Side-chain swaps in a nanobody against a phage T5 Orf172 domain protein

The target was the Bacteriophage T5 Orf172 DNA-binding domain-containing protein from Betaproteobacteria.

Target sequence: MNIGSGQFVYMAMMQDSPYLVKIGHSHNPIDRERSLFDAGVPEPYHMLHVWEVHDMLHVEKGVIHPWLERFRNIYRKEIFHLDAIYPDLIDPEIWDSINGLNLANKLSGAIDDYLKQRNIAYQRVWYNDLERYDAAIQEQKKSS

Starting nanobody, numbered sequentially along the chain: EVQLVESGGGLVQAGGSLRLSCVASGIINGLRYMAWYRQPPGNERDWVATIIFGTTKYADSVKGRFTVSRDNAKNTLYLQMNSLEPEDTATYYCWDILQDIWGQGTLVTVSS

Predicted structure:
């Protein structure tokens, strides 16, 4: 089911920090991906998982962040430690980047389950759909 | 539902070339987190190449001979294999790392 809210919660990762994920919100995750590269960020964030929800601020700050509080980075409040959440699932025989992607995928499923448990409607959103969404918004800006 | 289907395998003479295809349906990540693995007869799966975050990496045994590419419009990942050697004989698999989904594989046989 397409919620159609234009409100998204996202999980993003930097390639060289594979055990850290950012959980944030945006009206346009592709635009947010572009804008997250600023001074003090050593490389781009990449969107891994996106949920369309009815109230992105509540879902991020009132539901997911408090639920994951003990795994929150002490300096960057939107950053969470996958290696603290799933310390026993790290396979030392594979690359950290692959481990990080596997753990992020595991957490995304746990987020799905938690949102269902809380009776929060959501829809997982595909990256190519997000790209089309962004393109439509950019085209409207040119036409106005 | 995500599905990956490999094709393009077959019998080829040493020194020859093949291009493998991995056609994906239902991709969440736009082919950004993909890998190629191969399983030689009677052996474990070995890593061949990876695309993660737009960076491509290759196993030492295939560097300079194999090239990974993507066609996002066709939802297809490619493995171009040049200068093939009998040691490249294997079933080749594509893997969606983020979804943890494997294809069924395509057999490549390189004759001497």
């Amino acid at each position: 089911m397409n919620i159609g809210s234009g409100q998204f919660v996202y999980m993003a990762m930097m390639q060289d920090s594979p055990y850290l994920v950012k959980i944030g919100h945006s009206h346009n995750p592709i635009d947010r991906e572009r804008s997250l590269f600023d001074a003090g960020v050593p490389e781009p964030y990449h969107m891994l998982h996106v949920w369309e929800v009815h109230d992105m601020l509540h879902v991020e700050k009132g539901v997911i962040h408090p639920w994951l509080e003990r795994f929150r980075n002490i300096y960057r409040k939107e950053i969470f430690h996958l290696d603290a959440i799933y310390p026993d699932l790290i396979d030392p025989e594979i690359w950290d980047s692959i481990n990080g992607l596997n753990l992020a995928n595991k957490l995304s499923g746990a987020i799905d389950d938690y949102l269902k448990q809380r009776n929060i409607a959501y829809q997982r959103v595909w990256y190519n759909d997000l790209e089309r969404y962004d393109a439509a918004i950019q085209e409207q800006k040119k036409s106005s | 539902e995500v599905q990956l289907v490999e094709s393009g395998g077959g019998l080829v003479q040493a020194g020859g070339s093949l291009r493998l295809s991995c056609v994906a349906s239902g991709i969440i990540n736009g082919l950004r987190y993909m890998a190629w693995y191969r399983q030689p007869p009677g052996n474990e799966r070995d890593w061949v190449a990876t695309i993660i975050f737009g960076t491509t990496k290759y196993a030492d045994s295939v560097k300079g001979r194999f090239t990974v590419s993507r066609d996002n419009a066709k939802n297809t990942l490619y493995l171009q294999m040049n200068s093939l050697e009998p040691e490249d004989t294997a079933t080749y698999y594509c893997w969606d790392i983020l979804q943890d989904i494997w294809g069924q594989g395509t057999l490549v046989t390189v004759s001497s």

Every structure and outcome here was predicted by a model, and none was tested by experiment.

We began with L98G in the binder's CDR3, which ranked worse than the starting design. The leucine had rested against target L48 and H49, its backbone hydrogen-bonded to target N105. Glycine removed the side chain and probably loosened the loop, and the model found no reliable binding arrangement.

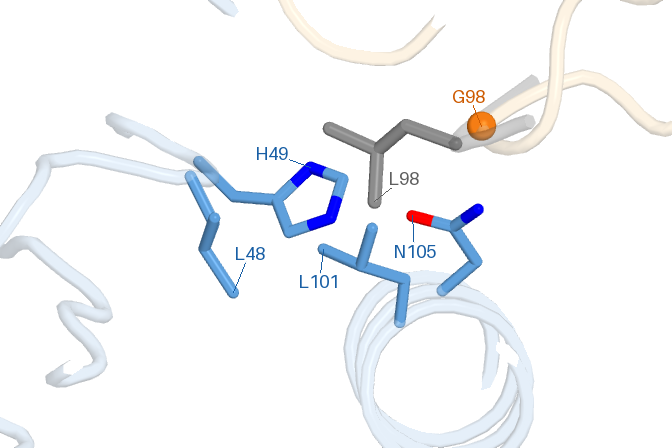
L98G near target L48, H49, L101 and N105, with the old side chain gray, the new one orange and target residues blue. Only one of the repeated predictions is pictured each time, with dashes for its possible hydrogen bonds; a bond that most other predictions lack is treated as absent in the text.

A variant pairing F53H in CDR2 with W95L in CDR3 was inferior by the score. Binder F53 had lain against target M13, Q15 and H46, while binder W95 had no consistent partner. The complex became uncertain, and either the more polar ring or the missing tryptophan could have been responsible.

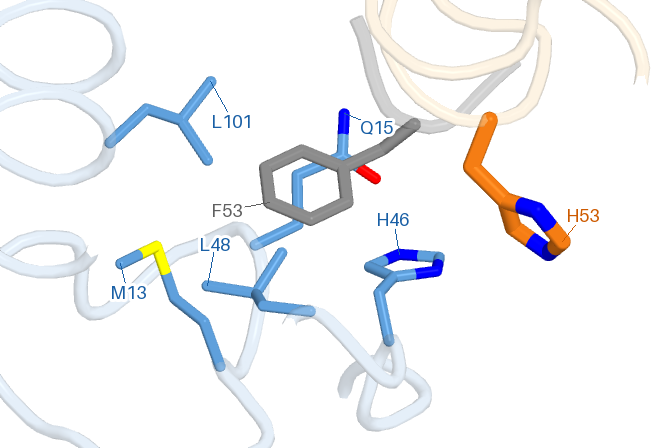
F53H beside target M13, Q15 and H46.

I28S, in CDR1, left the ranking about level. Isoleucine had only grazed target W126 and Y127, whereas serine hydrogen-bonded to target N128 through both side chain and backbone. The new bonds brought no evident advantage, so the starting design remained the template, the best design so far.

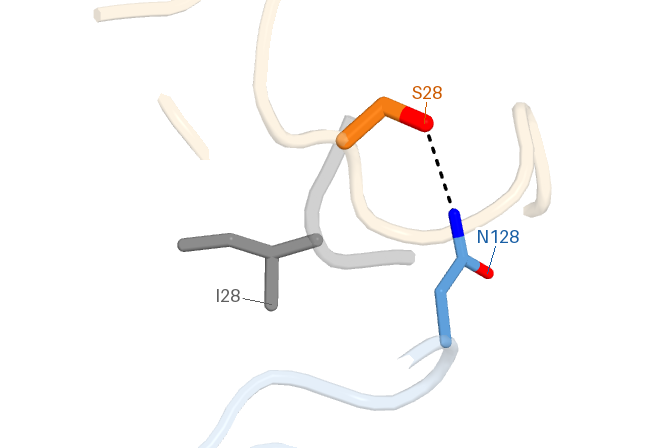
I28S near target N128, with the old binder laid onto the new pose.

F53I came out behind in the prediction, with no dependable placement of the binder. Since isoleucine is also hydrophobic, the patch at target M13, Q15 and H46 seemed to prefer the breadth of a flat ring.

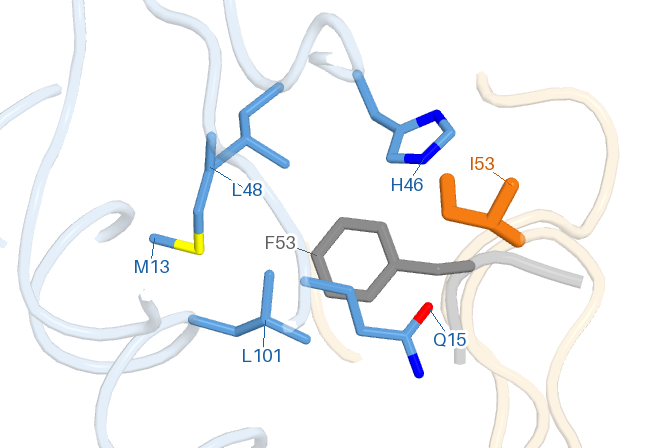
F53I among target M13, Q15 and H46.

Together, R32W in CDR1 and F53D were predicted to destabilize the complex. Binder R32 had formed a salt bridge with target E33, hydrogen-bonded to the backbone of target M47 and leaned on target Y127. This variant gave up that charge and put an acid in place of the CDR2 ring. Its docking was unresolved, and the two effects could not be separated.

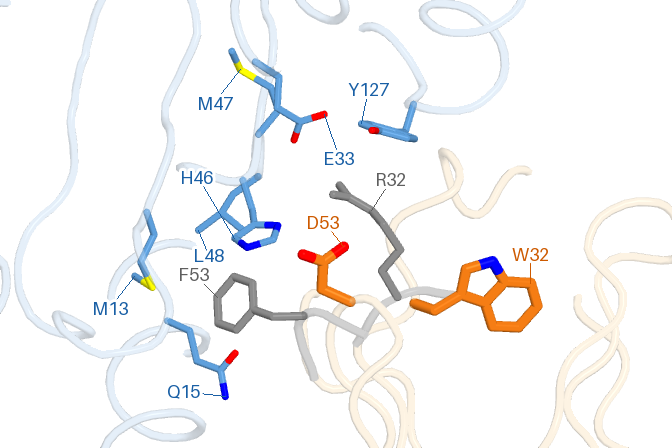
R32W and F53D near target M13, E33, H46, M47 and Y127, with the variant laid onto the earlier design's pose.

With I28N and L98N, the nanobody was less likely to bind, by the model, and again had no clear position. Losing leucine's nonpolar contact with target L48 was a plausible cause, though neither swap was tried alone.

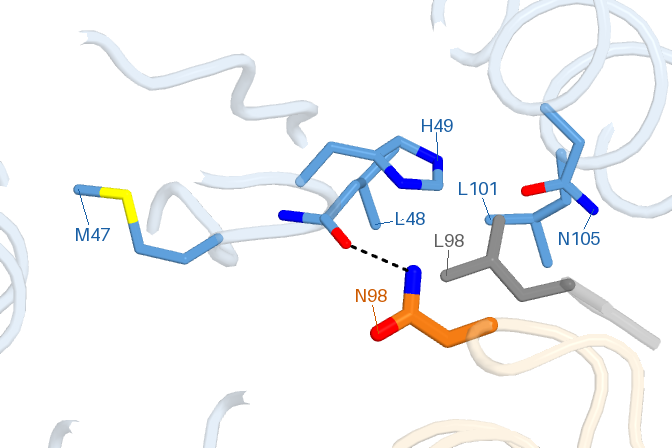
L98N beside target L48, H49 and N105.

Y33F in CDR1 with T55S in CDR2 ranked better and became the template. Phenylalanine kept tyrosine's contacts with target L48 and L101, and serine, like threonine, just brushed target Q15. Elsewhere, binder I28 settled against target W126, the backbones of binder I27 and I28 bonded to target N128, and the R32 salt bridge disappeared. Dropping a hydroxyl beside two leucines may have helped, but the credit belonged to the pair.

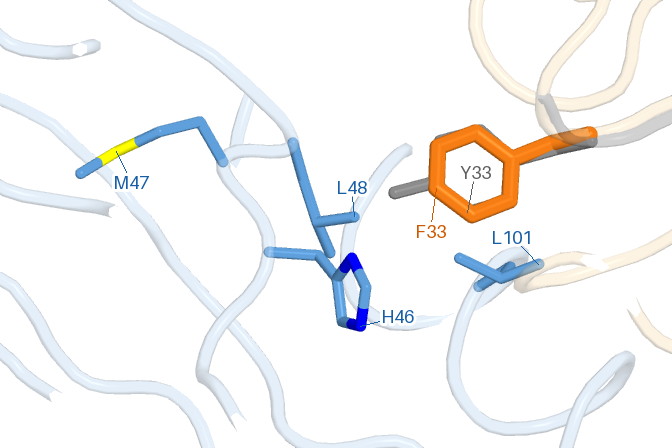
Y33F against target L48 and L101.

On that template, I28E was superior by the score and was kept. Glutamate preserved the contact with target W126 and the backbone pairing with target Y127 and N128, while adding packing and hydrogen bonds to N128. A long side chain with a polar tip apparently suited both neighbors. Binder L98 also regained target H49, although I27 lost its hydrogen bond and I52 left target L101.

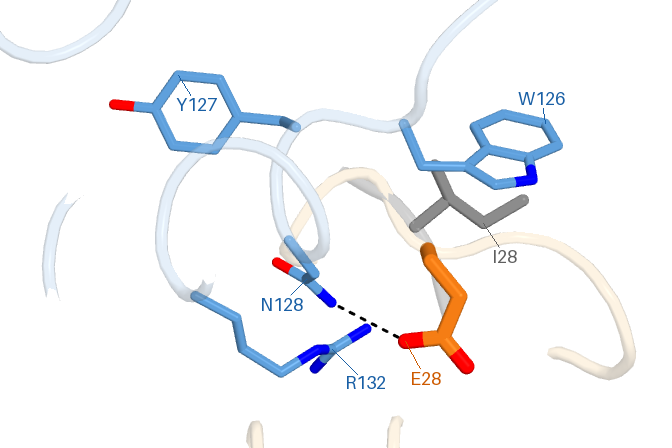
I28E alongside target W126, Y127 and N128.

Next door, N29D was predicted to destabilize the complex. Asparagine had lightly touched target W126, Y127 and N128, and aspartate reached only the latter two. Binder I52 returned to target L101, but E28 lost its packing and a hydrogen bond to target N128, which may have mattered more.

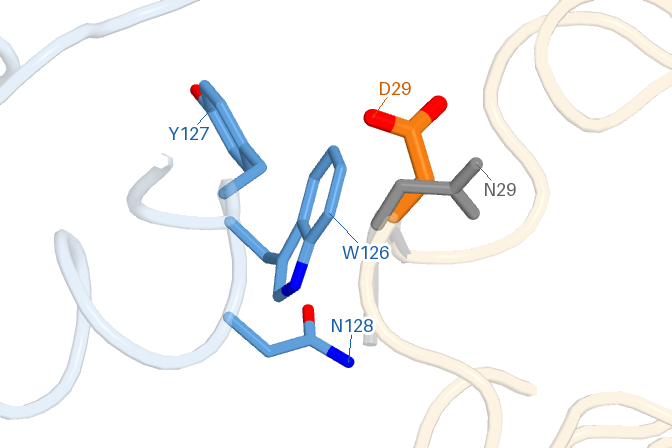
N29D near target W126, Y127 and N128.

T50M, in CDR2, came out ahead and was carried forward. Threonine had touched target W95, and the longer methionine reached target I98 as well, probably filling that hydrophobic area more fully. Binder F53 picked up target L101, while L98 slipped off target H49.

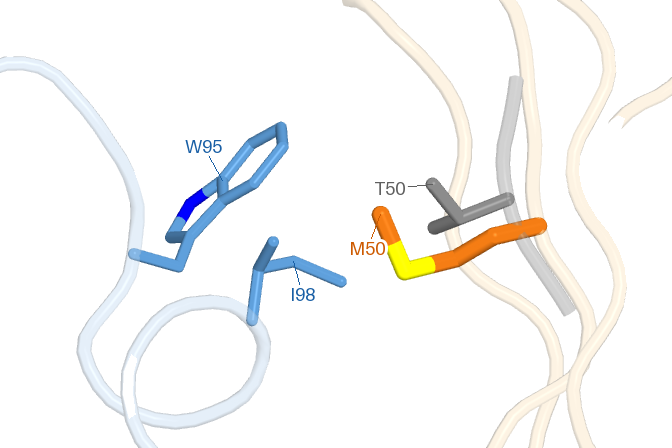
T50M against target W95 and I98.

L98I ranked far worse. Isoleucine kept leucine's contact with target L48 and even added target L101 and a backbone bond to target N105. Over in CDR1, however, E28 lost backbone bonds to target N128. Branching close to the backbone may have shifted the binder, though the local contacts did not explain the drop.

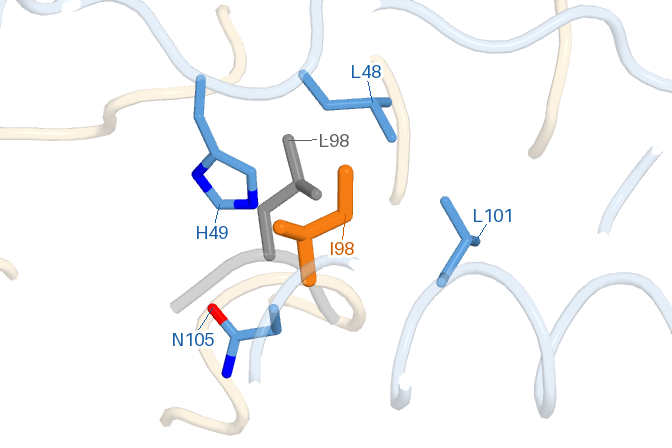
L98I among target L48, L101 and N105.

G30Q, in CDR1, made the nanobody much less likely to bind, by the model. The glycine backbone had bonded to target N128, whereas glutamine bonded to target E131. Binder E28 also lost its backbone pairing with target Y127 and N128 and a further bond to N128, suggesting that the loop needed glycine's small size or flexibility to sit properly.

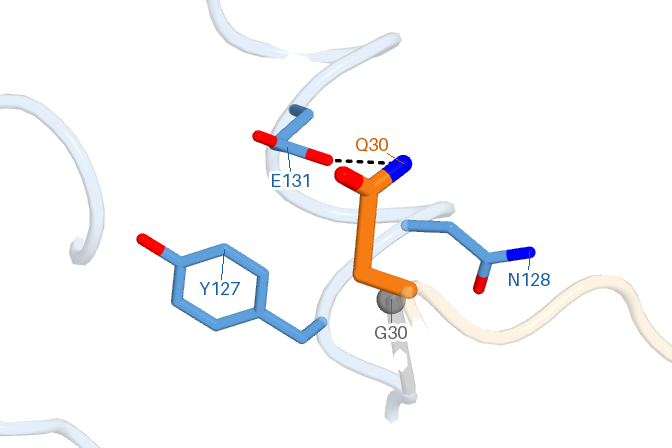
G30Q near target Y127, N128 and E131.

The combination of F33L and F53L fell far behind in the prediction. Binder position 33 kept target L101 but lost L48, and position 53 kept H46 and gained L48 but lost M13, Q15 and L101. Binder E28 traded its bonds to target N128 for a hydrogen bond to H49 and a salt bridge with R124. Replacing both rings seemed to let the binder slide.

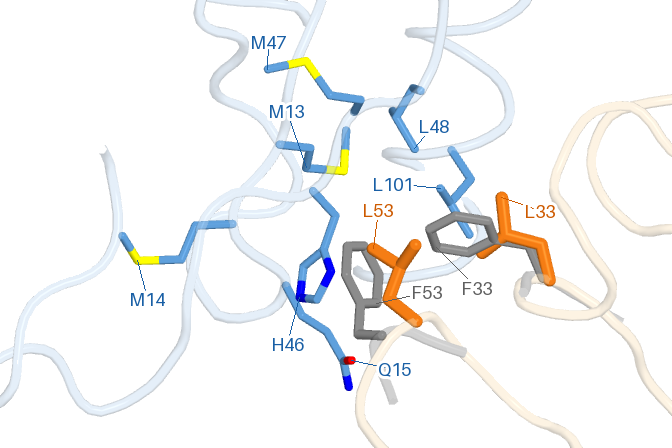
F33L and F53L near target M13, Q15, H46, L48 and L101.

E28S was inferior by the score. Serine retained a hydrogen bond to target N128 but lost glutamate's packing on W126 and N128 and its backbone bonds. A new bond from binder N29 to the backbone of target Y127 evidently did not compensate.

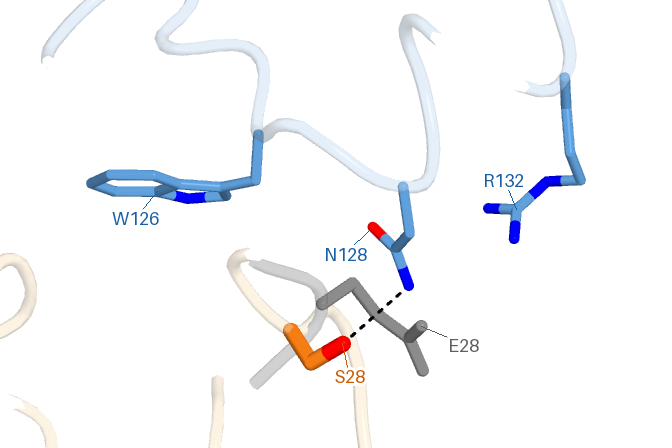
E28S beside target W126 and N128.

E28V together with L98I was predicted to destabilize the complex greatly. Of glutamate's contacts, valine held only a backbone bond to target N128. Isoleucine stayed on target L48, and binder W95 lost target I98. Because L98I alone had already cost a great deal, valine's share was unclear.

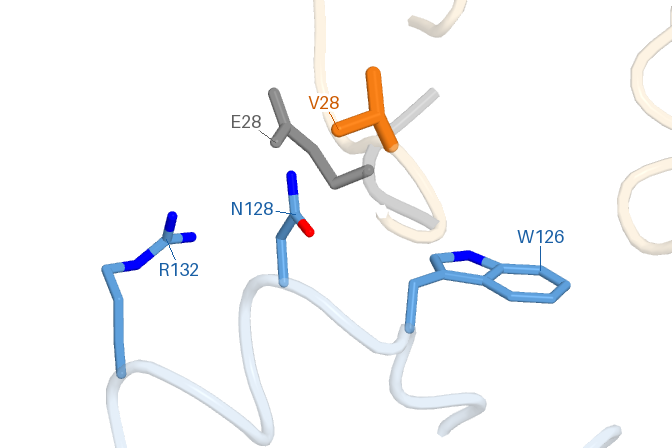
E28V near target W126 and N128.

N29D combined with K57F in CDR2 ranked better and became the template. Aspartate lay against target W126, as asparagine had in the preceding template, and binder V2 joined it there. Lysine 57 had lacked a consistent partner in that template, whereas phenylalanine met the ring of target W95. Since N29D alone had ranked worse, this aromatic contact was the likelier benefit, but that test preceded T50M, and K57F was never tried alone.

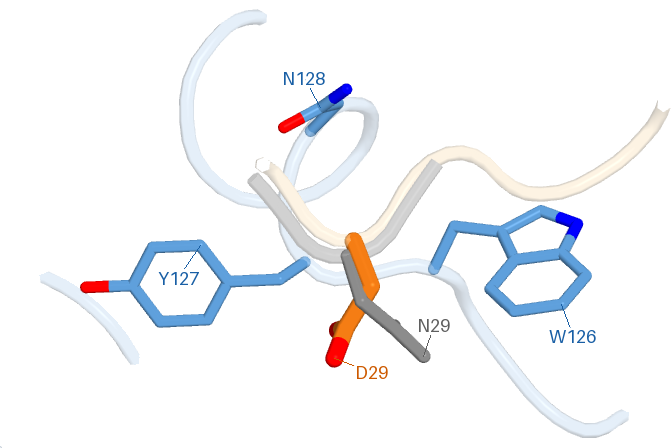
N29D beside target W126, Y127 and N128.

This design was the best overall. Carrying I28E, N29D, Y33F, T50M, T55S and K57F, it ranked far better than the start and had a confidently predicted interface.

Final nanobody: EVQLVESGGGLVQAGGSLRLSCVASGIEDGLRFMAWYRQPPGNERDWVAMIIFGSTFYADSVKGRFTVSRDNAKNTLYLQMNSLEPEDTATYYCWDILQDIWGQGTLVTVSS

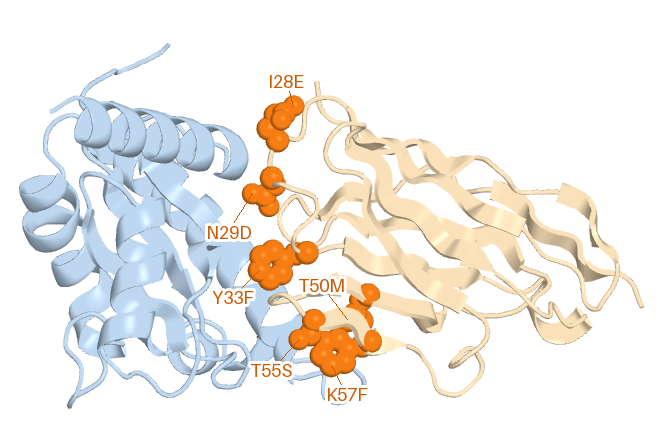
The final complex, with the target pale blue, the binder pale orange and side chains that differ from the start as orange spheres.

The predictions favored a binder that covered the target's nonpolar patches while hydrogen-bonding to one helical segment. Target L48 and L101 were served by binder F33, I97 and L98, and the surface around target M13, Q15 and H46 by the ring of binder F53. Target W95 and I98 suited large hydrophobic partners, with binder M50 reaching both and W47 and F57 flanking the tryptophan. Along target W126 to N128, the model preferred the long, polar E28 and kept the small G30, while binder R32 bonded to the backbone of target M47.

The predictions argued against replacing the phenyl ring at binder position 53, using glycine or isoleucine at 98, shortening E28, or putting glutamine at 30. Above all, they favored preserving the bonds between CDR1 and target N128, which were partly lost in every variant that fell far behind, even when it gained contacts elsewhere.